User: The target is a Terrabacteria group ribosomal protein eL8/eL30/eS12/Gadd45 domain-containing protein: MNKGALGLAYAARKVVIGQEEVVKALQKKQLHLVLLATDASDNTTKKIKDKTNTYQIQLIHTHTSLDISSAIGKKNIKVIGIKDKGFSMMLK

The starting minibinder, 92 residues long, is: SEDELTPEEAFFRYMRRRAKKGIRRSDLVNAAIFLLFALNDSPETGMTIEEVREKFKRLVPAFSPRLARIADSVFEEALREYRRLREEYENQ

Co-folded model of the target and the binder:
């Protein structure tokens, strides 16, 4: 994962953090990409996989919570959504 | 409205956060790719690649004379990656 690009997206205020906020943003069609931690709970994983499939948004499910969280200077981040096409391309 | 940053504001916010930890070349490359997507690949601005290069070069010295010296080589690396990413996206 390009941790620098994720950190930049966060600094640019182009991310949405957390399951509830990501689901809301998916419903509003604001997202271009979702990152889901490999160590997210089964319930979170199922819900995010279902929702991203429903709204046809690409899902990357290859990074740990530690990898995602450290990229933005946070802890315990399990789900993050990307609101910007350019950043989403940098993170694929 | 206060949740939307101009590309320059986003660049500056990111670089200030990185400056606290030491700015790496990869941080600058990612920031330059971001500027290319935000300014060259934007219907509203439509800046030429050379105009984005000059803007990048004007923003970098605020952080370090060392970084200003590598700005051109950083931008060339970013431009190669930007073109690759755009090509990949357009072929989908």
């Amino acid at each position: 994962m390009n941790k620098g690009a994720l950190g930049l997206a966060y600094a640019a205020r182009k991310v949405v953090i957390g399951q509830e906020e990501v689901v809301k943003a998916l419903q509003k069609k604001q997202l271009h990409l979702v990152l889901l931690a490999t160590d997210a709970s089964d319930n979170t994983t199922k819900k995010i996989k279902d929702k991203t499939n429903t709204y046809q948004i690409q899902l990357i499910h290859t990074h740990t919570s530690l990898d995602i969280s450290s990229a933005i200077g946070k802890k315990n981040i399990k789900v993050i959504g990307i609101k910007d096409k350019g950043f989403s391309m940098m993170l694929k | 409205s206060e949740d939307e940053l101009t590309p320059e504001e986003a660049f500056f916010r990111y670089m200030r956060r990185r400056a606290k930890k030491g700015i790496r070349r990869s941080d600058l490359v990612n920031a330059a790719i971001f500027l290319l997507f935000a300014l060259n690949d934007s219907p509203e601005t439509g800046m030429t690649i050379e105009e984005v290069r000059e803007k990048f070069k004007r923003l970098v010295p605020a952080f370090s004379p060392r970084l200003a010296r590598i700005a051109d080589s950083v931008f060339e690396e970013a431009l190669r990656e930007y073109r690759r990413l755009r090509e990949e996206y357009e072929n989908q």

Where do they meet?

Model: Binder helix 1 and the preceding loop lie against target G4 to K14, while helices 2 and 4 cover target K85 to M90. All structures and binding effects here are computed estimates, untested by experiment.

User: What do the binder swaps A31R and F37Y do together?

Model: In helix 2, A31 grazes target L8, and F37 rests on target G86 and M89. Predicted binding is far weaker, with no reliable pose. Crowding or added polarity could be responsible, but neither swap can be singled out.

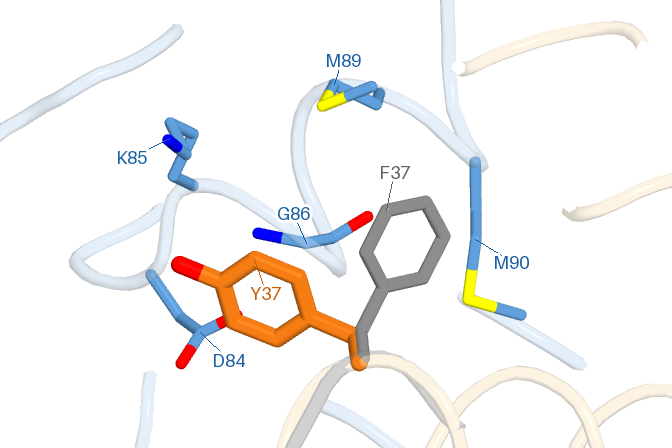
F37Y, overlaid on the earlier pose near target G86, M89 and M90, with the old side chain gray, the new orange and target residues blue. Here and below, any dashes link polar atoms that lie close in one sampled model; the text counts only contacts that most of the models share.

User: And Y89D?

Model: Y89, in helix 4, lies against target K85 and M89. The design ranks about the same. Aspartate keeps the M89 contact and forms a salt bridge with K85, perhaps just offsetting the lost ring.

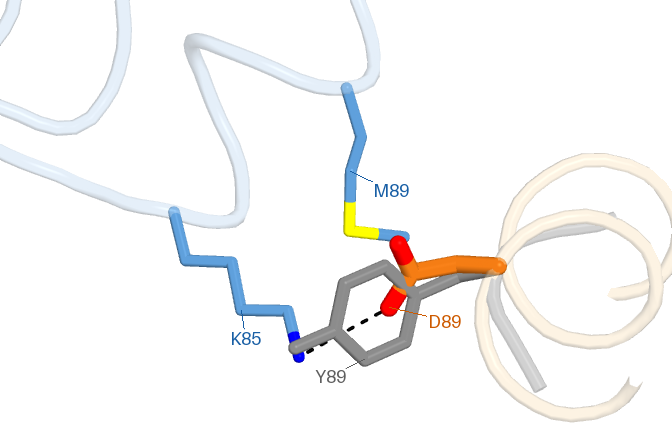
Y89D beside target K85 and M89.

User: What about E2Q?

Model: E2, in the opening loop, brushes target R13. Predicted binding is essentially unchanged. Glutamine makes no lasting contact, suggesting the original mattered little.

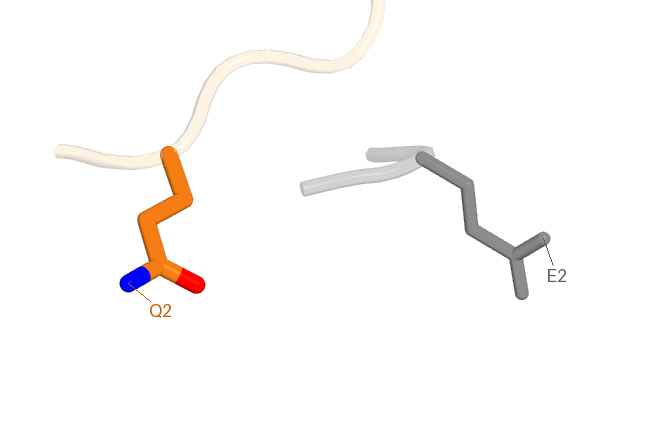
E2Q, with the old binder overlaid on the new pose.

User: Y14F with F34Y?

Model: Y14, in helix 1, hydrogen-bonds to the target G4 backbone and contacts target G7 and L8; F34, in helix 2, meets target L8 and F87. The modelled interface improves, making this the parent sequence for subsequent swaps. F14 trades the hydrogen bond for contact with target A11, while Y34 keeps both neighbours. A plain ring may suit that nonpolar patch, though either swap could be responsible.

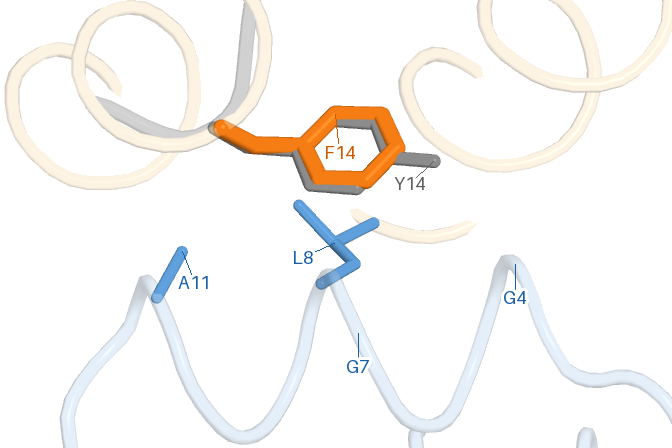
Y14F among target G4, G7, L8 and A11.

User: How does R13F fare?

Model: Binder R13, in helix 1, rests on target A11 and hydrogen-bonds to its backbone, close to the like-charged target R13. The design ranks lower. Phenylalanine only skims both residues, so the lost bond and packing probably outweigh any relief from repulsion.

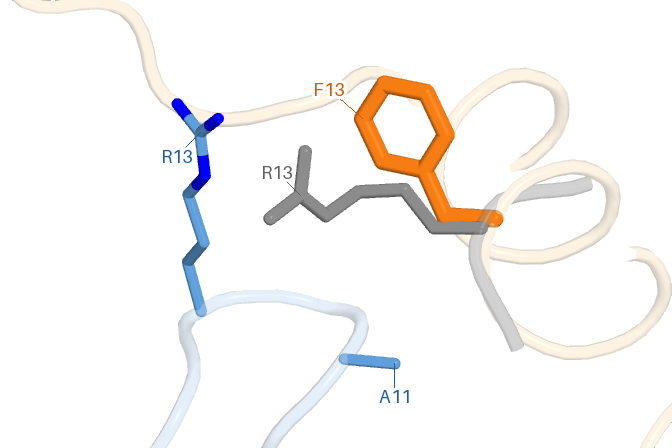
R13F near target A11 and R13.

User: And N30S?

Model: N30, in helix 2, hydrogen-bonds to target N2 and touches target M90. This swap is predicted to diminish binding. Although binder R17 gains contact with target A11, serine merely grazes target G4 and L8, apparently too short for asparagine's partners.

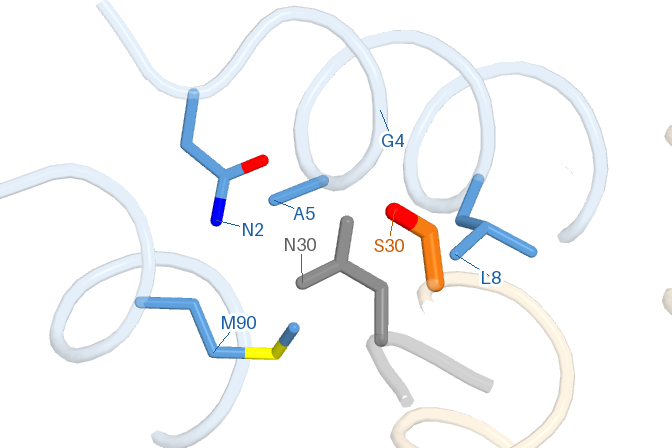
N30S with target N2, G4, L8 and M90.

User: What does Y89E do?

Model: The parent sequence still has Y89 against target K85 and M89. Predicted binding is stronger, and the swap is kept. Glutamate forms a salt bridge with K85 and contacts M89, while binder R17 picks up target A11. Aspartate offered the same charge, so the extra methylene may allow a better fit.

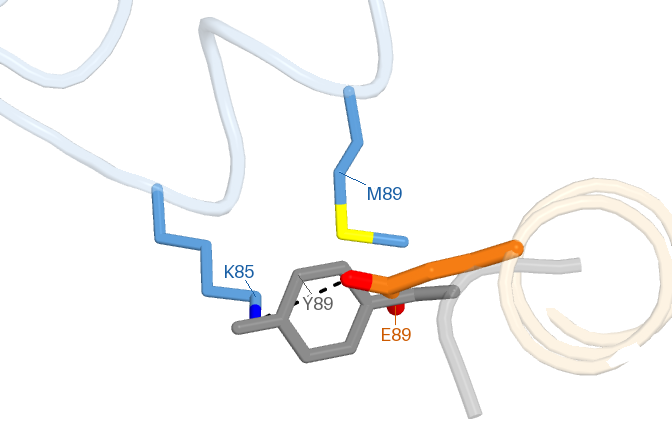
Y89E beside target K85 and M89.

User: Then E89V?

Model: This replaces the glutamate that engages target K85 and M89. The modelled interface deteriorates. Valine retains only M89, and binder R17 loses target A11. A short, branched side chain probably fits poorly here.

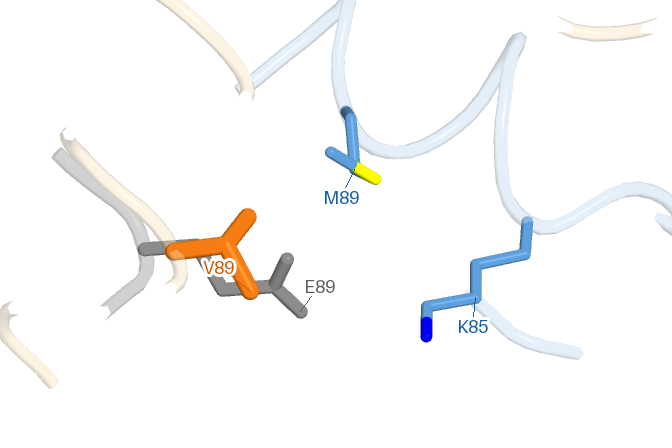
E89V beside target K85 and M89.

User: How about A31V?

Model: A31 hardly reaches target L8. The swap is predicted to boost binding and joins the parent sequence. Valine settles against L8, plausibly filling a small hydrophobic gap, although binder F37 loses a contact with target M90.

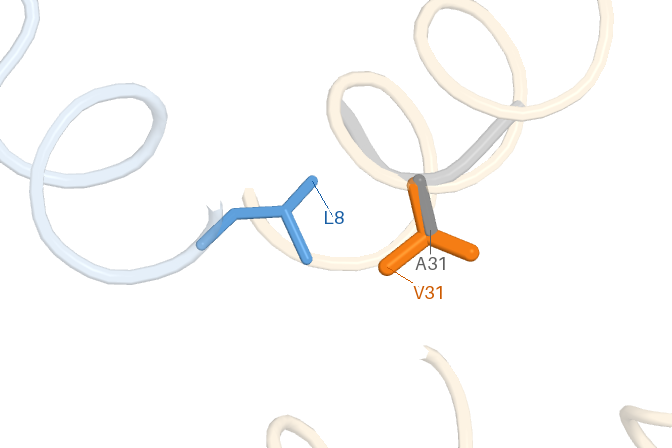
A31V next to target L8.

User: And E4W?

Model: Loop residue E4 forms a salt bridge with target K14. The design ranks far lower. Tryptophan only brushes the lysine, suggesting that bulk cannot replace the charge pairing.

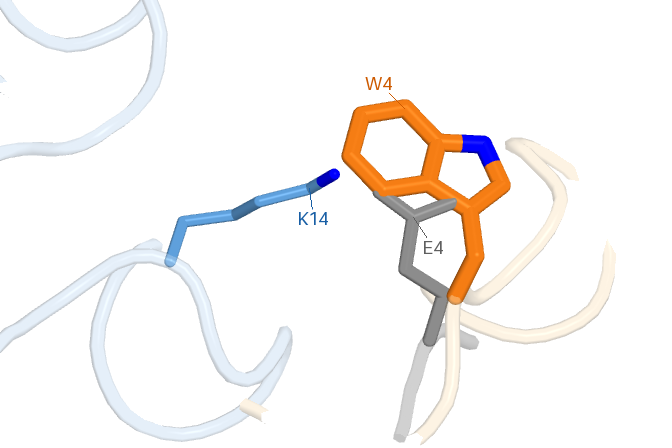
E4W near target K14.

User: A19R together with D41E?

Model: A19, in helix 1, has no stable target contact, and D41, in helix 2, skims target K85. The design ranks higher, so both swaps carry forward. Neither new residue touches the target consistently, leaving the gain unexplained by contacts.

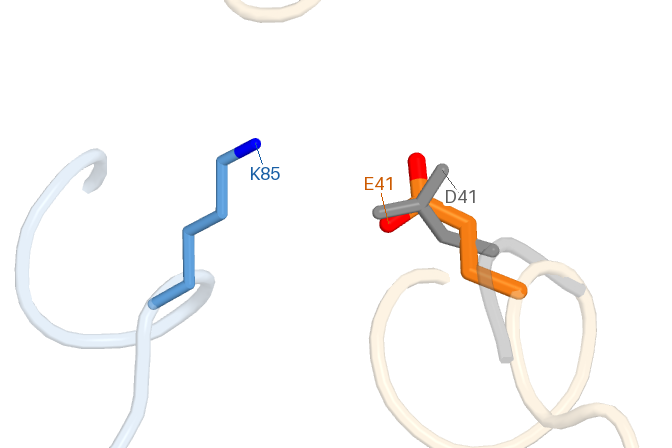
D41E with target K85.

User: What happens with L5E?

Model: L5, in the loop, nestles against target A12 and R13. Predicted binding is much weaker. Glutamate makes only glancing contact with target A11 and A12. Despite the positive charge nearby, this spot seems to need hydrophobic packing.

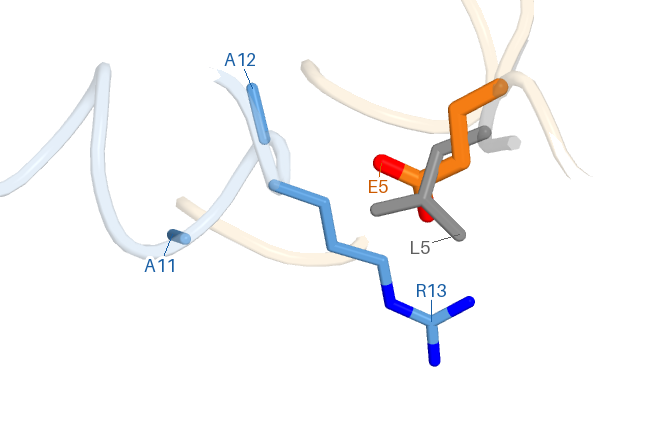
L5E near target A11, A12 and R13.

User: And R17Y?

Model: R17, in helix 1, lies on target Y10 and hydrogen-bonds to the target I72 backbone. The modelled interface deteriorates. Tyrosine bonds to the target G73 backbone instead and loses Y10, perhaps because a rigid ring cannot follow arginine's flexible path.

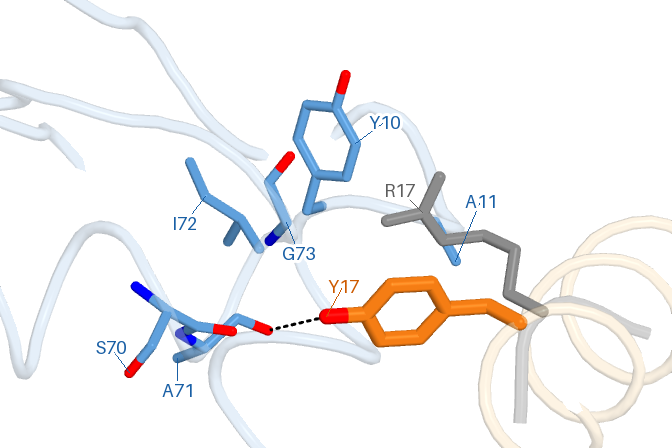
R17Y with target Y10, I72 and G73.

User: What about D3E?

Model: Loop residue D3 lightly touches target R13. The ranking holds about level. Glutamate's contact is equally faint, so extra length seems to add nothing.

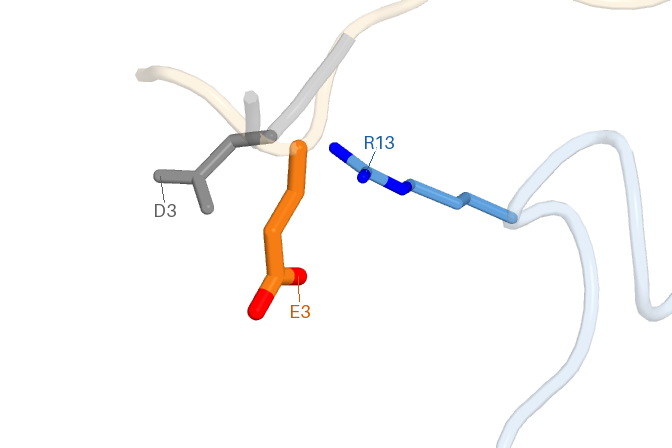
D3E near target R13.

User: And A10S?

Model: A10, in helix 1, sits against target A12. The swap is predicted to diminish binding. Serine keeps that contact, so the cause is unclear; partly burying a hydroxyl may be costly.

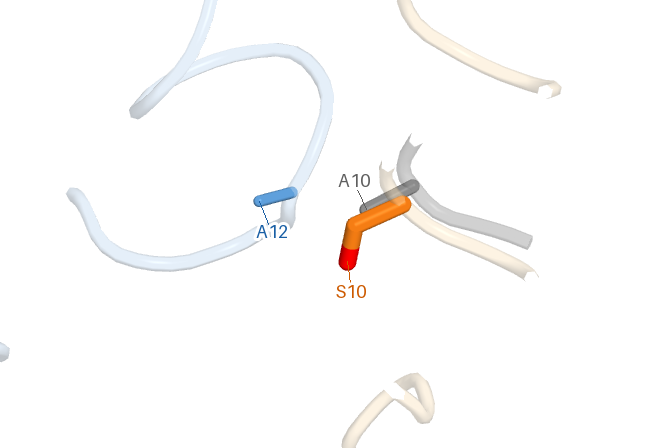
A10S next to target A12.

User: How does E89M compare?

Model: E89 pairs with target K85 and rests on target M89. Predicted binding stays about the same, and the parent sequence keeps glutamate. Methionine lies against both residues, while target M89 gains contact with binder E88 and loses binder F37. Packing by a long side chain can apparently replace the salt bridge.

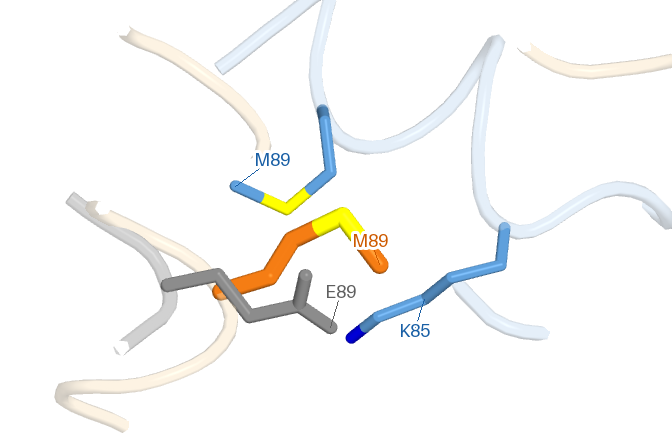
E89M beside target K85 and M89.

User: What does L35F do?

Model: L35, in helix 2, makes no persistent target contact. The design ranks higher and becomes the parent sequence. Phenylalanine makes none either, so contacts offer no explanation; better packing within the binder is one possibility.

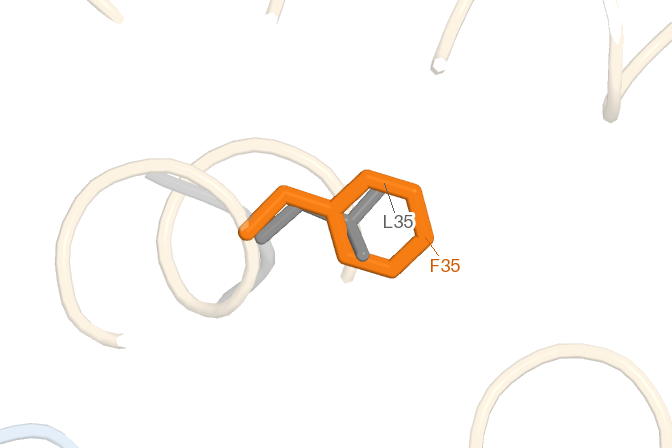
L35F in the binder.

User: F14N with L85W?

Model: F14 covers target G7, L8 and A11, while L85, in helix 4, meets target M89 and M90. The modelled interface deteriorates sharply, and no dependable pose emerges. Losing a hydrophobic ring, crowding the methionines, or both could account for it.

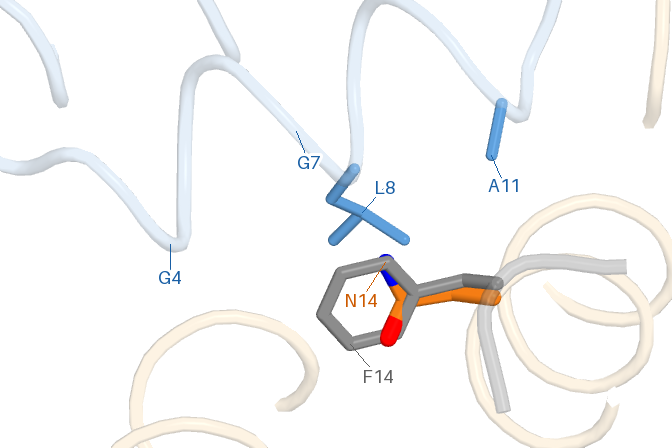
F14N with target G4, G7, L8 and A11.

User: And E89Q?

Model: E89 again starts with its target K85 salt bridge and M89 contact. Predicted binding is about unchanged, and glutamate stays. Glutamine keeps only the M89 contact, suggesting that length and flexibility matter more than charge.

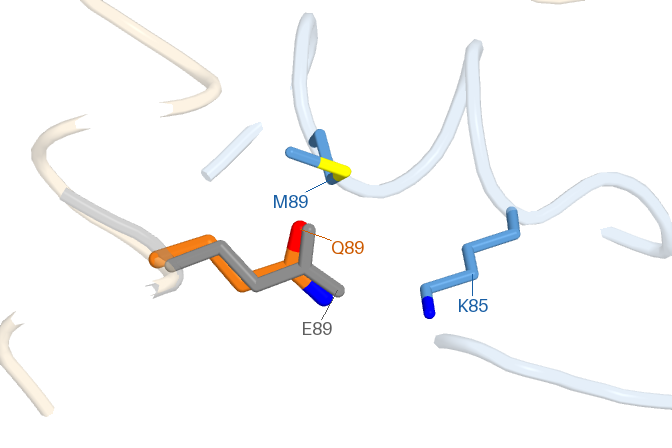
E89Q beside target K85 and M89.

User: Which design is best overall?

Model: The one carrying Y14F, A19R, A31V, F34Y, L35F, D41E and Y89E ranks far higher than the start and has a confidently predicted interface: SEDELTPEEAFFRFMRRRRKKGIRRSDLVNVAIYFLFALNESPETGMTIEEVREKFKRLVPAFSPRLARIADSVFEEALREYRRLREEEENQ

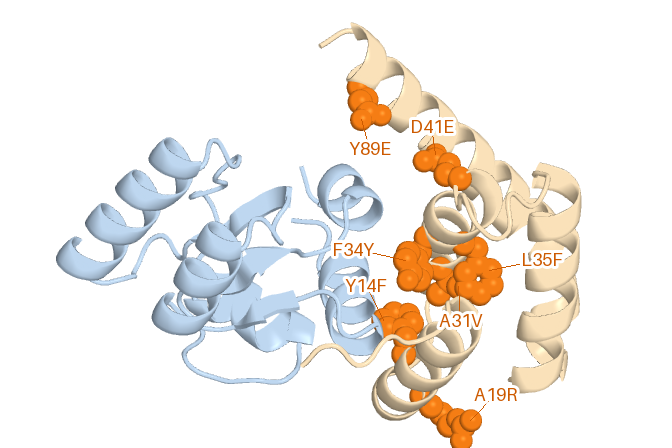
The final complex, with the target pale blue, the binder pale orange and side chains changed from the start as orange spheres.

User: What does this target want from a binder?

Model: The predictions favor snug, mostly nonpolar cover over two patches. Binder L5, A10, F14 and V31 cover the one around target L8, A11 and A12, with alanine preferred to serine at binder position 10 and valine to alanine at 31. Binder I33, Y34, F37 and L85 bring aliphatic and aromatic side chains to target G86, F87, M89 and M90.

Around these patches, they favor polar side chains with enough reach: binder R13 for the target A11 backbone, R17 for target Y10, and N30 for target N2. Binder E4 is worth retaining, although its salt bridge to target K14 is not evident in the final model. Binder position 89 does best with a long, flexible residue such as glutamate, glutamine or methionine.

In the binder, the predictions argue against polar replacements at 5 and 10, aromatic rings at 4, 13 and 17, short side chains at 30 and 89, and the pairs A31R with F37Y and F14N with L85W.